Side-Chain Chemistry at a Minibinder Interface with Fungal Anti-Silencing Function Protein 1

The target is a fungal anti-silencing function protein 1 (Asf1), a histone chaperone that handles histones H3 and H4. The binder is a helical minibinder of 72 residues. Every structure described here, and every gain, loss or tie in binding, was a computational estimate, not a measurement.

Target sequence: MSIVHLNSVEILNAEAKFEDPYIFKITFECISPLVDDIEWRLVYVGSAGDEKYDQELDNCMVGPVPVGVNSFEFEAAAPSPSKIPPEDLLGVTVILLTASYRDQEFIRVGYYVNNAYESEELRENPPEKPDLSKVRREVLVSKPRVTRFNIKWDDKPSVPSASSSSTTAQDAGQSSVSVQ

Starting binder sequence: EDYLFEKFKEILKEYGYNKSEEIVKEAFELVKKKVEGLAERGFSPEEALSIITKIYLNNKTYPKFYSLLKKQ

The site posed a mixed chemical problem. Its middle was a largely nonpolar strand surface, with the target's Val92, Val94, Leu96 and Tyr112. Around it stood charges of both signs: Asp54, Asp88 and Glu124 were acidic, while Arg123, Lys143 and Arg145 were basic. A binder therefore had to cover the greasy centre and still satisfy the charged rim.

In the starting model, the binder's Phe43, in the loop between helices 2 and 3, lay over the target's Val94, Leu96, Gly110, Tyr112 and Arg145. On helix 2, Lys34 paired with Asp88 and Arg41 with Asp54. On helix 3, Ile51, Ile52 and Ile55 covered nonpolar surface, and just beyond it Lys60 paired with Glu124. All replacements below were made in the binder. Each variant was compared with the reference, the best design up to that point.

1. Phe43 to Lys with Ile51 to Met, binder against the target: predicted to be a large regression from the reference, which stayed as it was. Phe43 had covered the nonpolar centre, and Ile51, on helix 3, had rested against the target's Tyr112 and Lys143. The variant's model did not settle on a dependable placement, so its new contacts could not be read. Lysine's positive charge probably suited a nonpolar patch beside Arg145 poorly, but the two replacements were not separated.

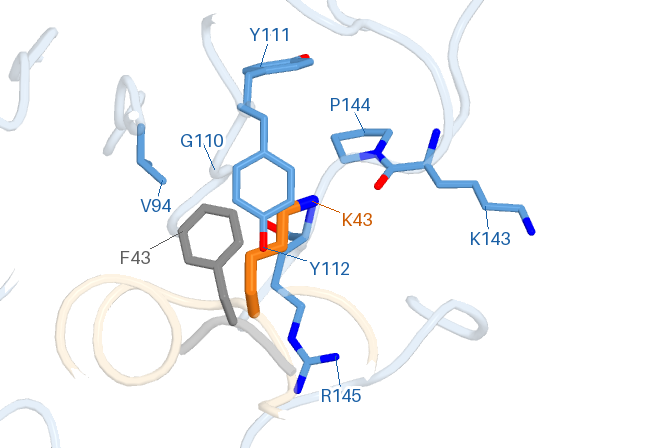
Phe43 to Lys beside the target's Val94, Tyr112, Lys143 and Arg145, with the old side chain in gray, the new one in orange and the target in blue. These views use one predicted model apiece and draw its polar contacts as dashes; the text counts only contacts that most of the models share.

2. The Lys34 to Leu, Phe43 to Thr variant was predicted to bind less strongly than the reference, which was kept. Lys34, on helix 2, had formed a salt bridge with the target's Asp88 and a hydrogen bond to the backbone of Val92; leucine kept only slight contact with Ala48 and Val92. Threonine at 43 reached Tyr112 alone. The likely cost was a lost charge pair, a smaller nonpolar contact, or both.

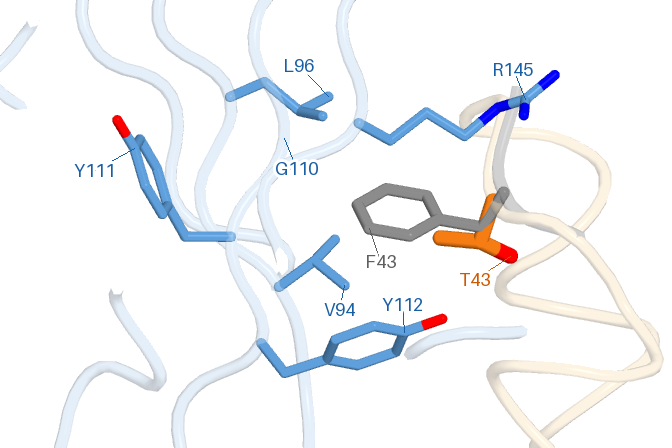
Phe43 to Thr in the loop, near the target's Val94, Leu96, Tyr112 and Arg145.

3. Predicted binding to the target under Asn59 to Thr with Lys60 to Phe was impaired, and the reference did not change. These residues sat at the end of helix 3 and in the loop after it. Thr59 kept the backbone hydrogen bond to the target's Arg123 that Asn59 had made. Phe60 lay against Arg123 but gave up the salt bridge with Glu124. An uncharged ring could not replace that charge pairing, which may explain the drop, although the replacements were tested together.

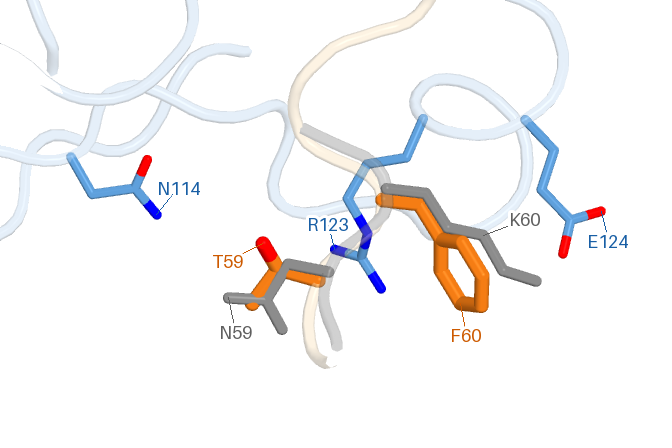
Asn59 to Thr and Lys60 to Phe, near the target's Asn114, Arg123 and Glu124.

4. With Leu38 to Ile in place, the binder was predicted to outperform the reference, and this variant became the new reference. Residue 38 faced the target from helix 2. Leucine had touched the target's Ala48 and Val94; isoleucine kept only Val94. Elsewhere, Phe43 gained contact with Tyr111, and the binder's Glu47 gained a hydrogen bond to Tyr112. Since the two side chains are similarly greasy, the benefit may have come from a slightly different fit that helped these neighbours.

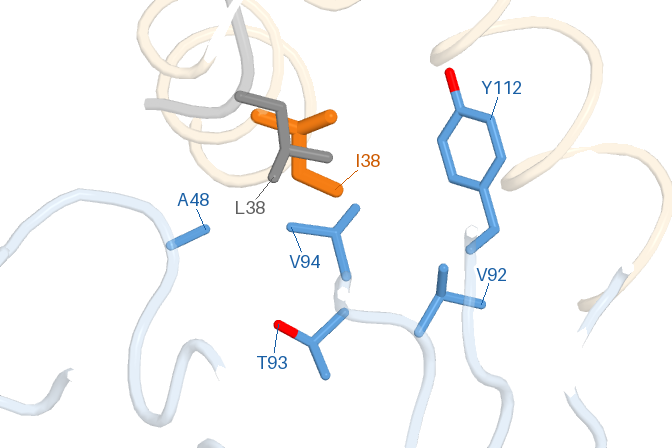
Leu38 to Ile on helix 2, near the target's Ala48, Val92, Val94 and Tyr112.

5. Lys34 to Ala with Phe43 to Asn, binder against the target: a large predicted regression from the reference, which was retained. Ala34 lost the hydrogen bond to the backbone of the target's Val92 and made only marginal contact with the target's Ala48. Asn43 kept Arg145 but left Val94, Leu96 and Tyr112. Hydrogen bonds to Tyr112 from the binder's Glu47 and from the backbone of its Ala48 also disappeared. A short polar residue probably covered the nonpolar centre poorly, but the share owed to each replacement is unknown.

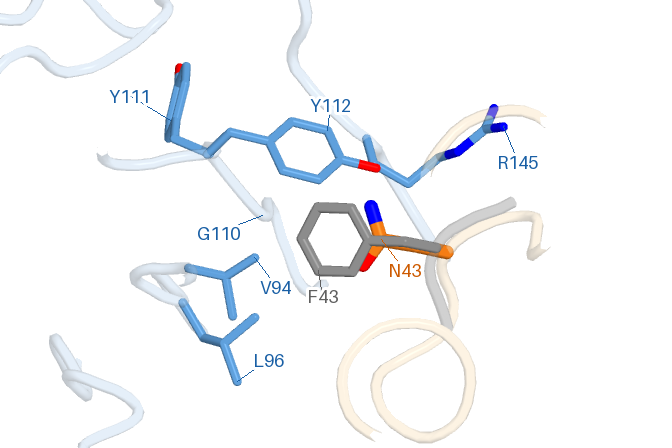
Phe43 to Asn, near the target's Val94, Leu96, Tyr112 and Arg145.

6. The Phe43 to Tyr variant was predicted to bind much less strongly, so phenylalanine remained in the reference. This was a single replacement, and it added only a hydroxyl group. Tyr43 still touched the target's Val94, Gly110, Tyr112 and Arg145, and it gained hydrogen bonds to the backbones of Gly110 and Tyr111. It lost Leu96, however, and the binder's Ala48 lost its contacts with Tyr112. The polar hydroxyl was perhaps a poor match for this mostly nonpolar spot, with the new hydrogen bonds failing to compensate.

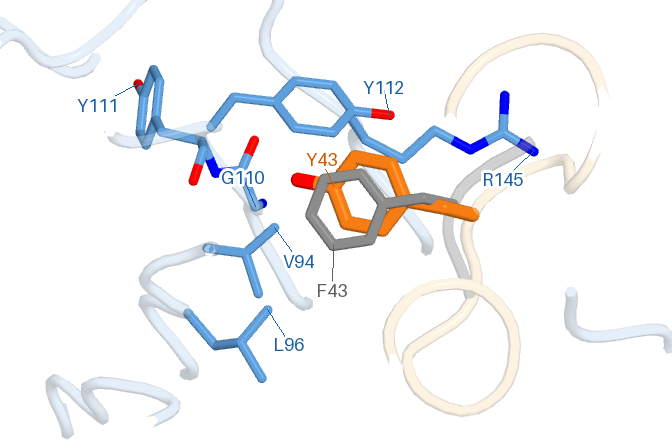
Phe43 to Tyr, near the target's Leu96, Gly110, Tyr111 and Tyr112.

7. Predicted binding under Phe43 to Asn with Ser44 to Glu was severely impaired, and the reference stood. Asn43 made a hydrogen bond to the target's Tyr112 and rested against it, but lost its other partners. Position 44, next along the loop, had been peripheral: serine grazed Tyr112, and glutamate grazed Tyr112 and Arg145. Its negative charge near Arg145 brought no salt bridge in the model. The loss of nonpolar cover at 43 is the likelier cause, though the pair was not split.

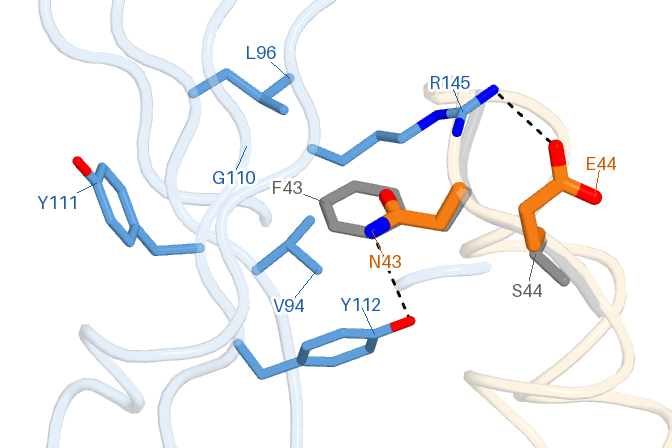
Phe43 to Asn and Ser44 to Glu, near the target's Val94, Tyr112 and Arg145.

8. With Ile38 to Phe and Phe43 to Val in place, the binder was predicted to underperform the reference by a wide margin, and neither replacement was kept. Phe38 gained contact with the target's Ala48 and Thr93 while holding Val94. Val43 only grazed Tyr112 and Arg145, and the binder's Glu47 lost its hydrogen bond to Tyr112. Valine is nonpolar but short, so it probably could not fill the space phenylalanine had occupied. Whether the larger ring at 38 also did harm cannot be told.

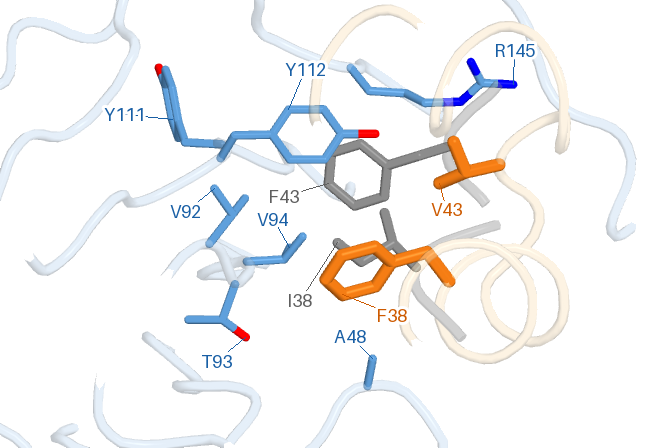
Ile38 to Phe and Phe43 to Val, near the target's Thr93, Val94, Tyr112 and Arg145.

9. Phe43 to Met, binder against the target: no predicted change from the reference, which kept its phenylalanine. Met43 held the target's Val94, Gly110, Tyr112 and Arg145, though not Leu96 or Tyr111. Meanwhile Arg41 gained contact with Leu96, and Lys34 with the target's Ala48. Methionine is long, flexible and nonpolar, which probably let it cover much of the same surface without an aromatic ring.

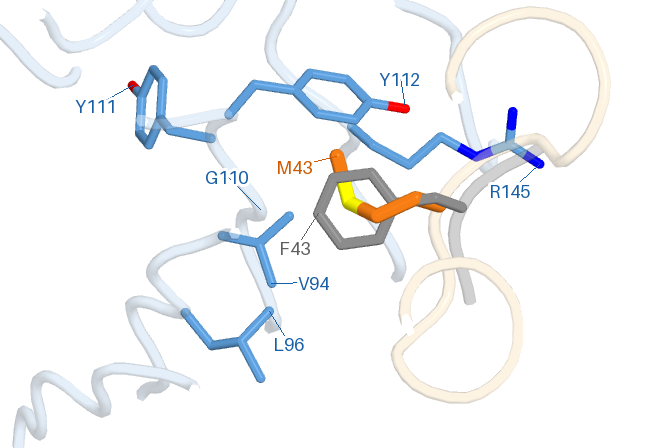
Phe43 to Met, near the target's Val94, Leu96, Gly110 and Tyr112.

10. The Ile52 to Val, Ile55 to Ser variant was predicted to bind more strongly than the reference, and both replacements were carried forward. On helix 3, Val52 kept the contact with the target's Val92. Ser55 gave up nonpolar contact with Val92 and Asn114 but formed a hydrogen bond to Asn114. Nearby, Asn59 gained a hydrogen bond to Asn114 and contacts with Ala116 and Arg123. Serine's polarity plausibly suited Asn114, but no variant separated the two replacements.

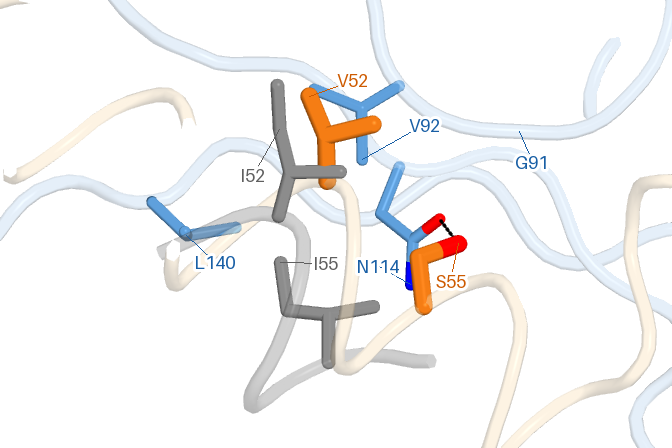
Ile52 to Val and Ile55 to Ser on helix 3, near the target's Val92, Asn114 and Leu140.

11. Predicted binding under Phe43 to Met with Asn58 to Lys was preserved, and the reference was left unchanged. Met43 touched the target's Val94, Gly110, Tyr111, Tyr112 and Arg145, missing only Leu96. At the end of helix 3, residue 58 had grazed Arg123 as asparagine and did the same as lysine. A side chain with so little contact probably had little influence, even with an added positive charge.

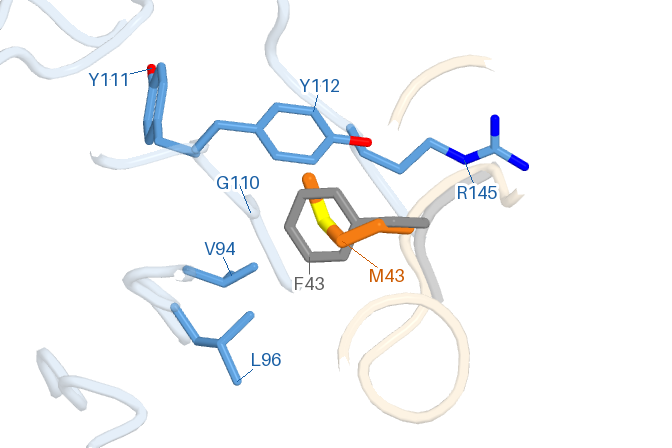
Phe43 to Met, near the target's Val94, Leu96, Tyr111 and Arg145.

12. With Phe43 to Met and Lys60 to His in place, the binder was predicted to match the reference, which was not replaced. Met43 again lost only Leu96. His60 exchanged the salt bridge with the target's Glu124 for a hydrogen bond to it, kept contact with Arg123 and Glu124, and added a hydrogen bond to the backbone of Arg123. A polar side chain that still bonded to Glu124 was probably an adequate stand-in for lysine.

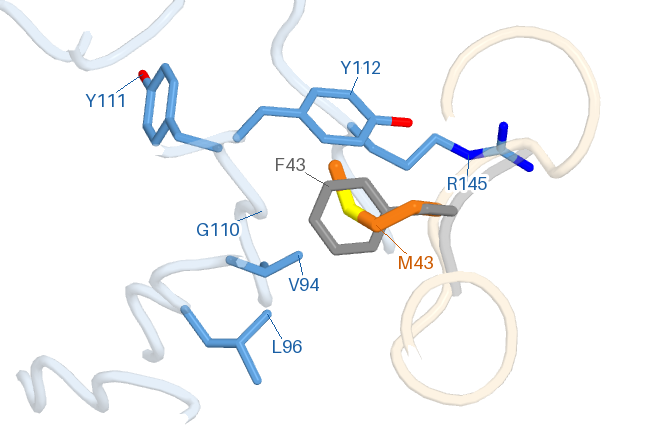
Phe43 to Met, near the target's Val94, Leu96, Tyr112 and Arg145.

13. Phe43 to Met with Asn59 to Tyr, binder against the target: no predicted change from the reference, which was kept. Met43 behaved as before. Tyr59 lost the hydrogen bond to the target's Asn114 but still covered Ala116 and Arg123, and Arg41 gained contact with Val94. The broad aromatic side chain probably made up for the missing hydrogen bond by keeping its contact surface.

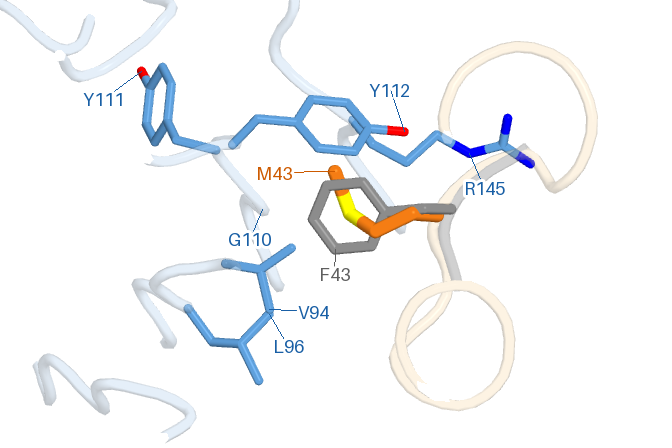
Phe43 to Met, near the target's Val94, Gly110, Tyr112 and Arg145.

14. The Phe43 to Arg, Thr61 to Asn variant was predicted to bind far less strongly, and neither replacement was retained. Arg43 moved to the target's Tyr112, Lys143 and Pro144, with a hydrogen bond to the backbone of Lys143, and left Val94 and Leu96. In the loop after helix 3, Asn61 exchanged Leu90, Gly91 and Ala116 for Pro126. Placing a positive charge near Lys143 and Arg145 was probably unfavourable, though Asn61 may have contributed.

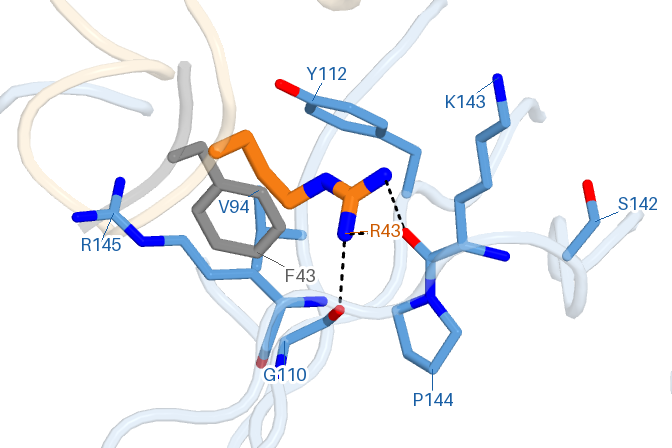
Phe43 to Arg, near the target's Tyr112, Lys143, Pro144 and Arg145.

15. Predicted binding under Asn59 to Val was impaired, so asparagine stayed in the reference. Val59 kept the target's Arg123 but lost the hydrogen bond to Asn114 and the contact with Ala116. Thr61 also let go of Gly91 and Ala116. Tyrosine had lost the same hydrogen bond without apparent cost, so the reduced contact around Ala116 is the likelier reason.

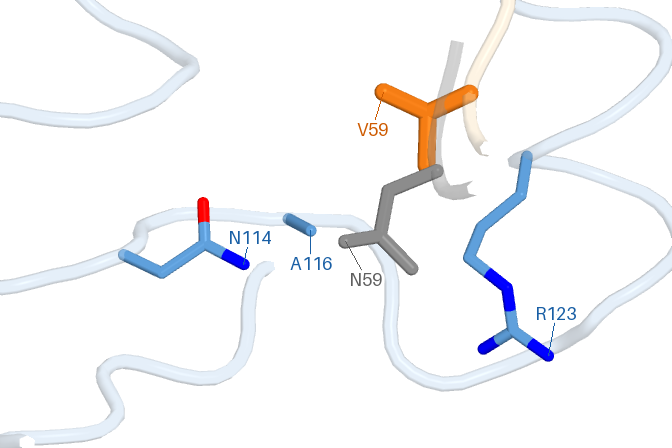
Asn59 to Val, near the target's Asn114, Ala116 and Arg123.

16. With Asn59 to Tyr alone in place, the binder was predicted to match the reference, which again stood. Tyr59 lost the hydrogen bond to the target's Asn114 and kept Ala116 and Arg123, as it had alongside Met43. Retained contact from its large ring probably offset the lost polar interaction.

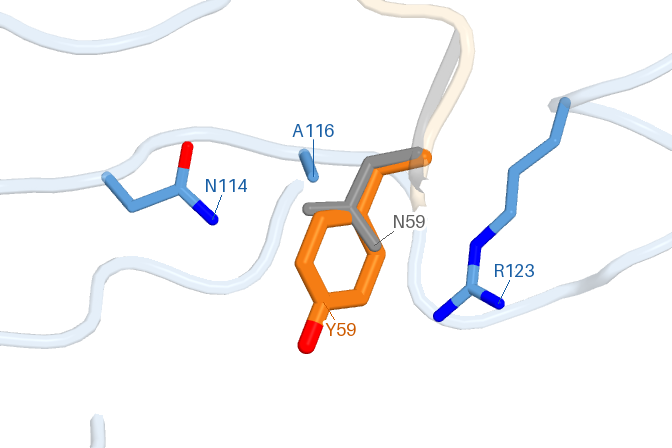
Asn59 to Tyr, near the target's Asn114, Ala116 and Arg123.

17. Gly42 to Val with Thr61 to Trp, binder against the target: a large predicted regression from the reference, which was unchanged. In the loop after helix 2, Gly42 had made a backbone hydrogen bond to the target's Arg145. Val42 lost it and instead touched Val94, Gly110, Tyr112 and Arg145, while Phe43 lost Val94 and Leu96. Trp61 kept Leu90 and Gly91 but exchanged Ala116 for Pro126. The added bulk at 42 probably displaced Phe43, but the effect of Trp61 was not isolated.

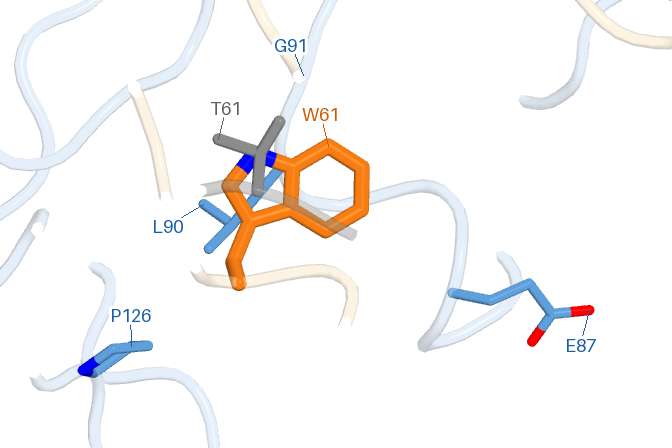
Thr61 to Trp, near the target's Glu87, Leu90, Gly91 and Pro126, with the old binder laid onto the new pose.

18. The Lys60 to Ile variant was predicted to bind less strongly, and lysine was kept. Ile60 still touched the target's Glu124 and gained contact with Pro126 and a backbone hydrogen bond with Arg123, but the salt bridge with Glu124 was gone. Asn59 also lost its hydrogen bond to Asn114, and Thr61 its contact with Ala116. A nonpolar side chain probably could not satisfy the acidic Glu124.

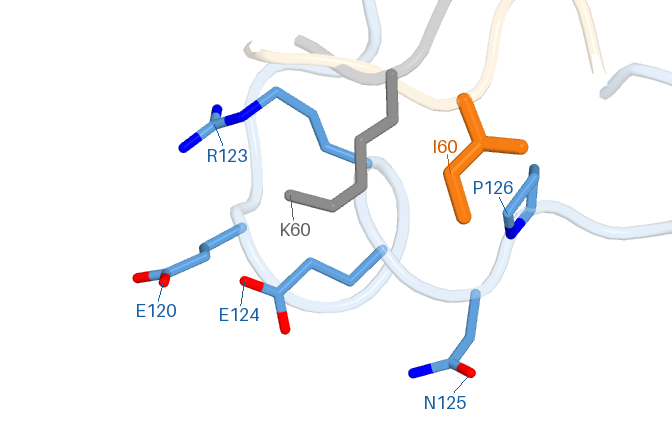
Lys60 to Ile, near the target's Arg123, Glu124 and Pro126.

The overall best design was therefore the reference set by the tenth variant. It carried three replacements, Leu38 to Ile, Ile52 to Val and Ile55 to Ser, and was predicted to bind far more strongly than the starting binder.

Final binder sequence: EDYLFEKFKEILKEYGYNKSEEIVKEAFELVKKKVEGIAERGFSPEEALSIVTKSYLNNKTYPKFYSLLKKQ

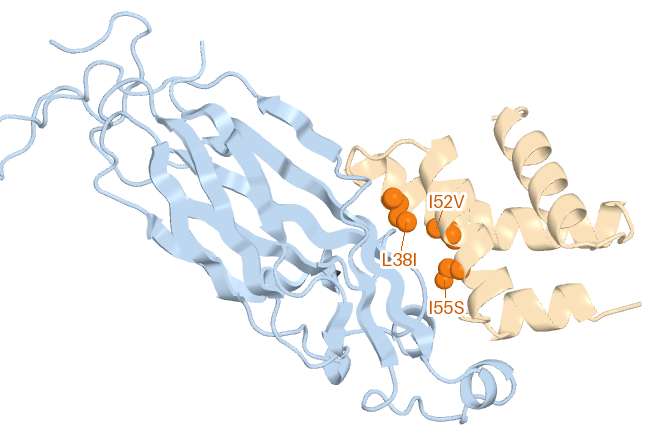
The whole final complex, with the target in pale blue, the binder in pale orange and the side chains that differ from the start as orange spheres.

What this target wants from a binder, as far as the predictions go, is a long nonpolar side chain at position 43, set over Val94, Gly110, Tyr112 and Arg145. Phenylalanine and methionine were predicted to serve equally well. Tyrosine alone was predicted to be much worse, and short or charged residues fared badly in every combination tried. Glycine at 42 is best left alone, though its one test included a second replacement.

On helix 2, the predictions favor isoleucine at 38 over leucine. Lysine at 34 also looks worth keeping for Asp88 and the Val92 backbone, although both of its losses came with changes at 43. On helix 3, valine at 52 and serine at 55 were favored as a pair.

At the far edge, position 60 favors a side chain that can bond to Glu124: lysine, or apparently histidine, but not isoleucine. Position 59 accepts asparagine or tyrosine, which both reach Ala116 and Arg123, and disfavors valine. Threonine at 61 is the cautious choice, since both alternatives failed only in company. The main things to avoid are charge or lost cover at the nonpolar centre, and greasy side chains where Glu124 needs a polar partner.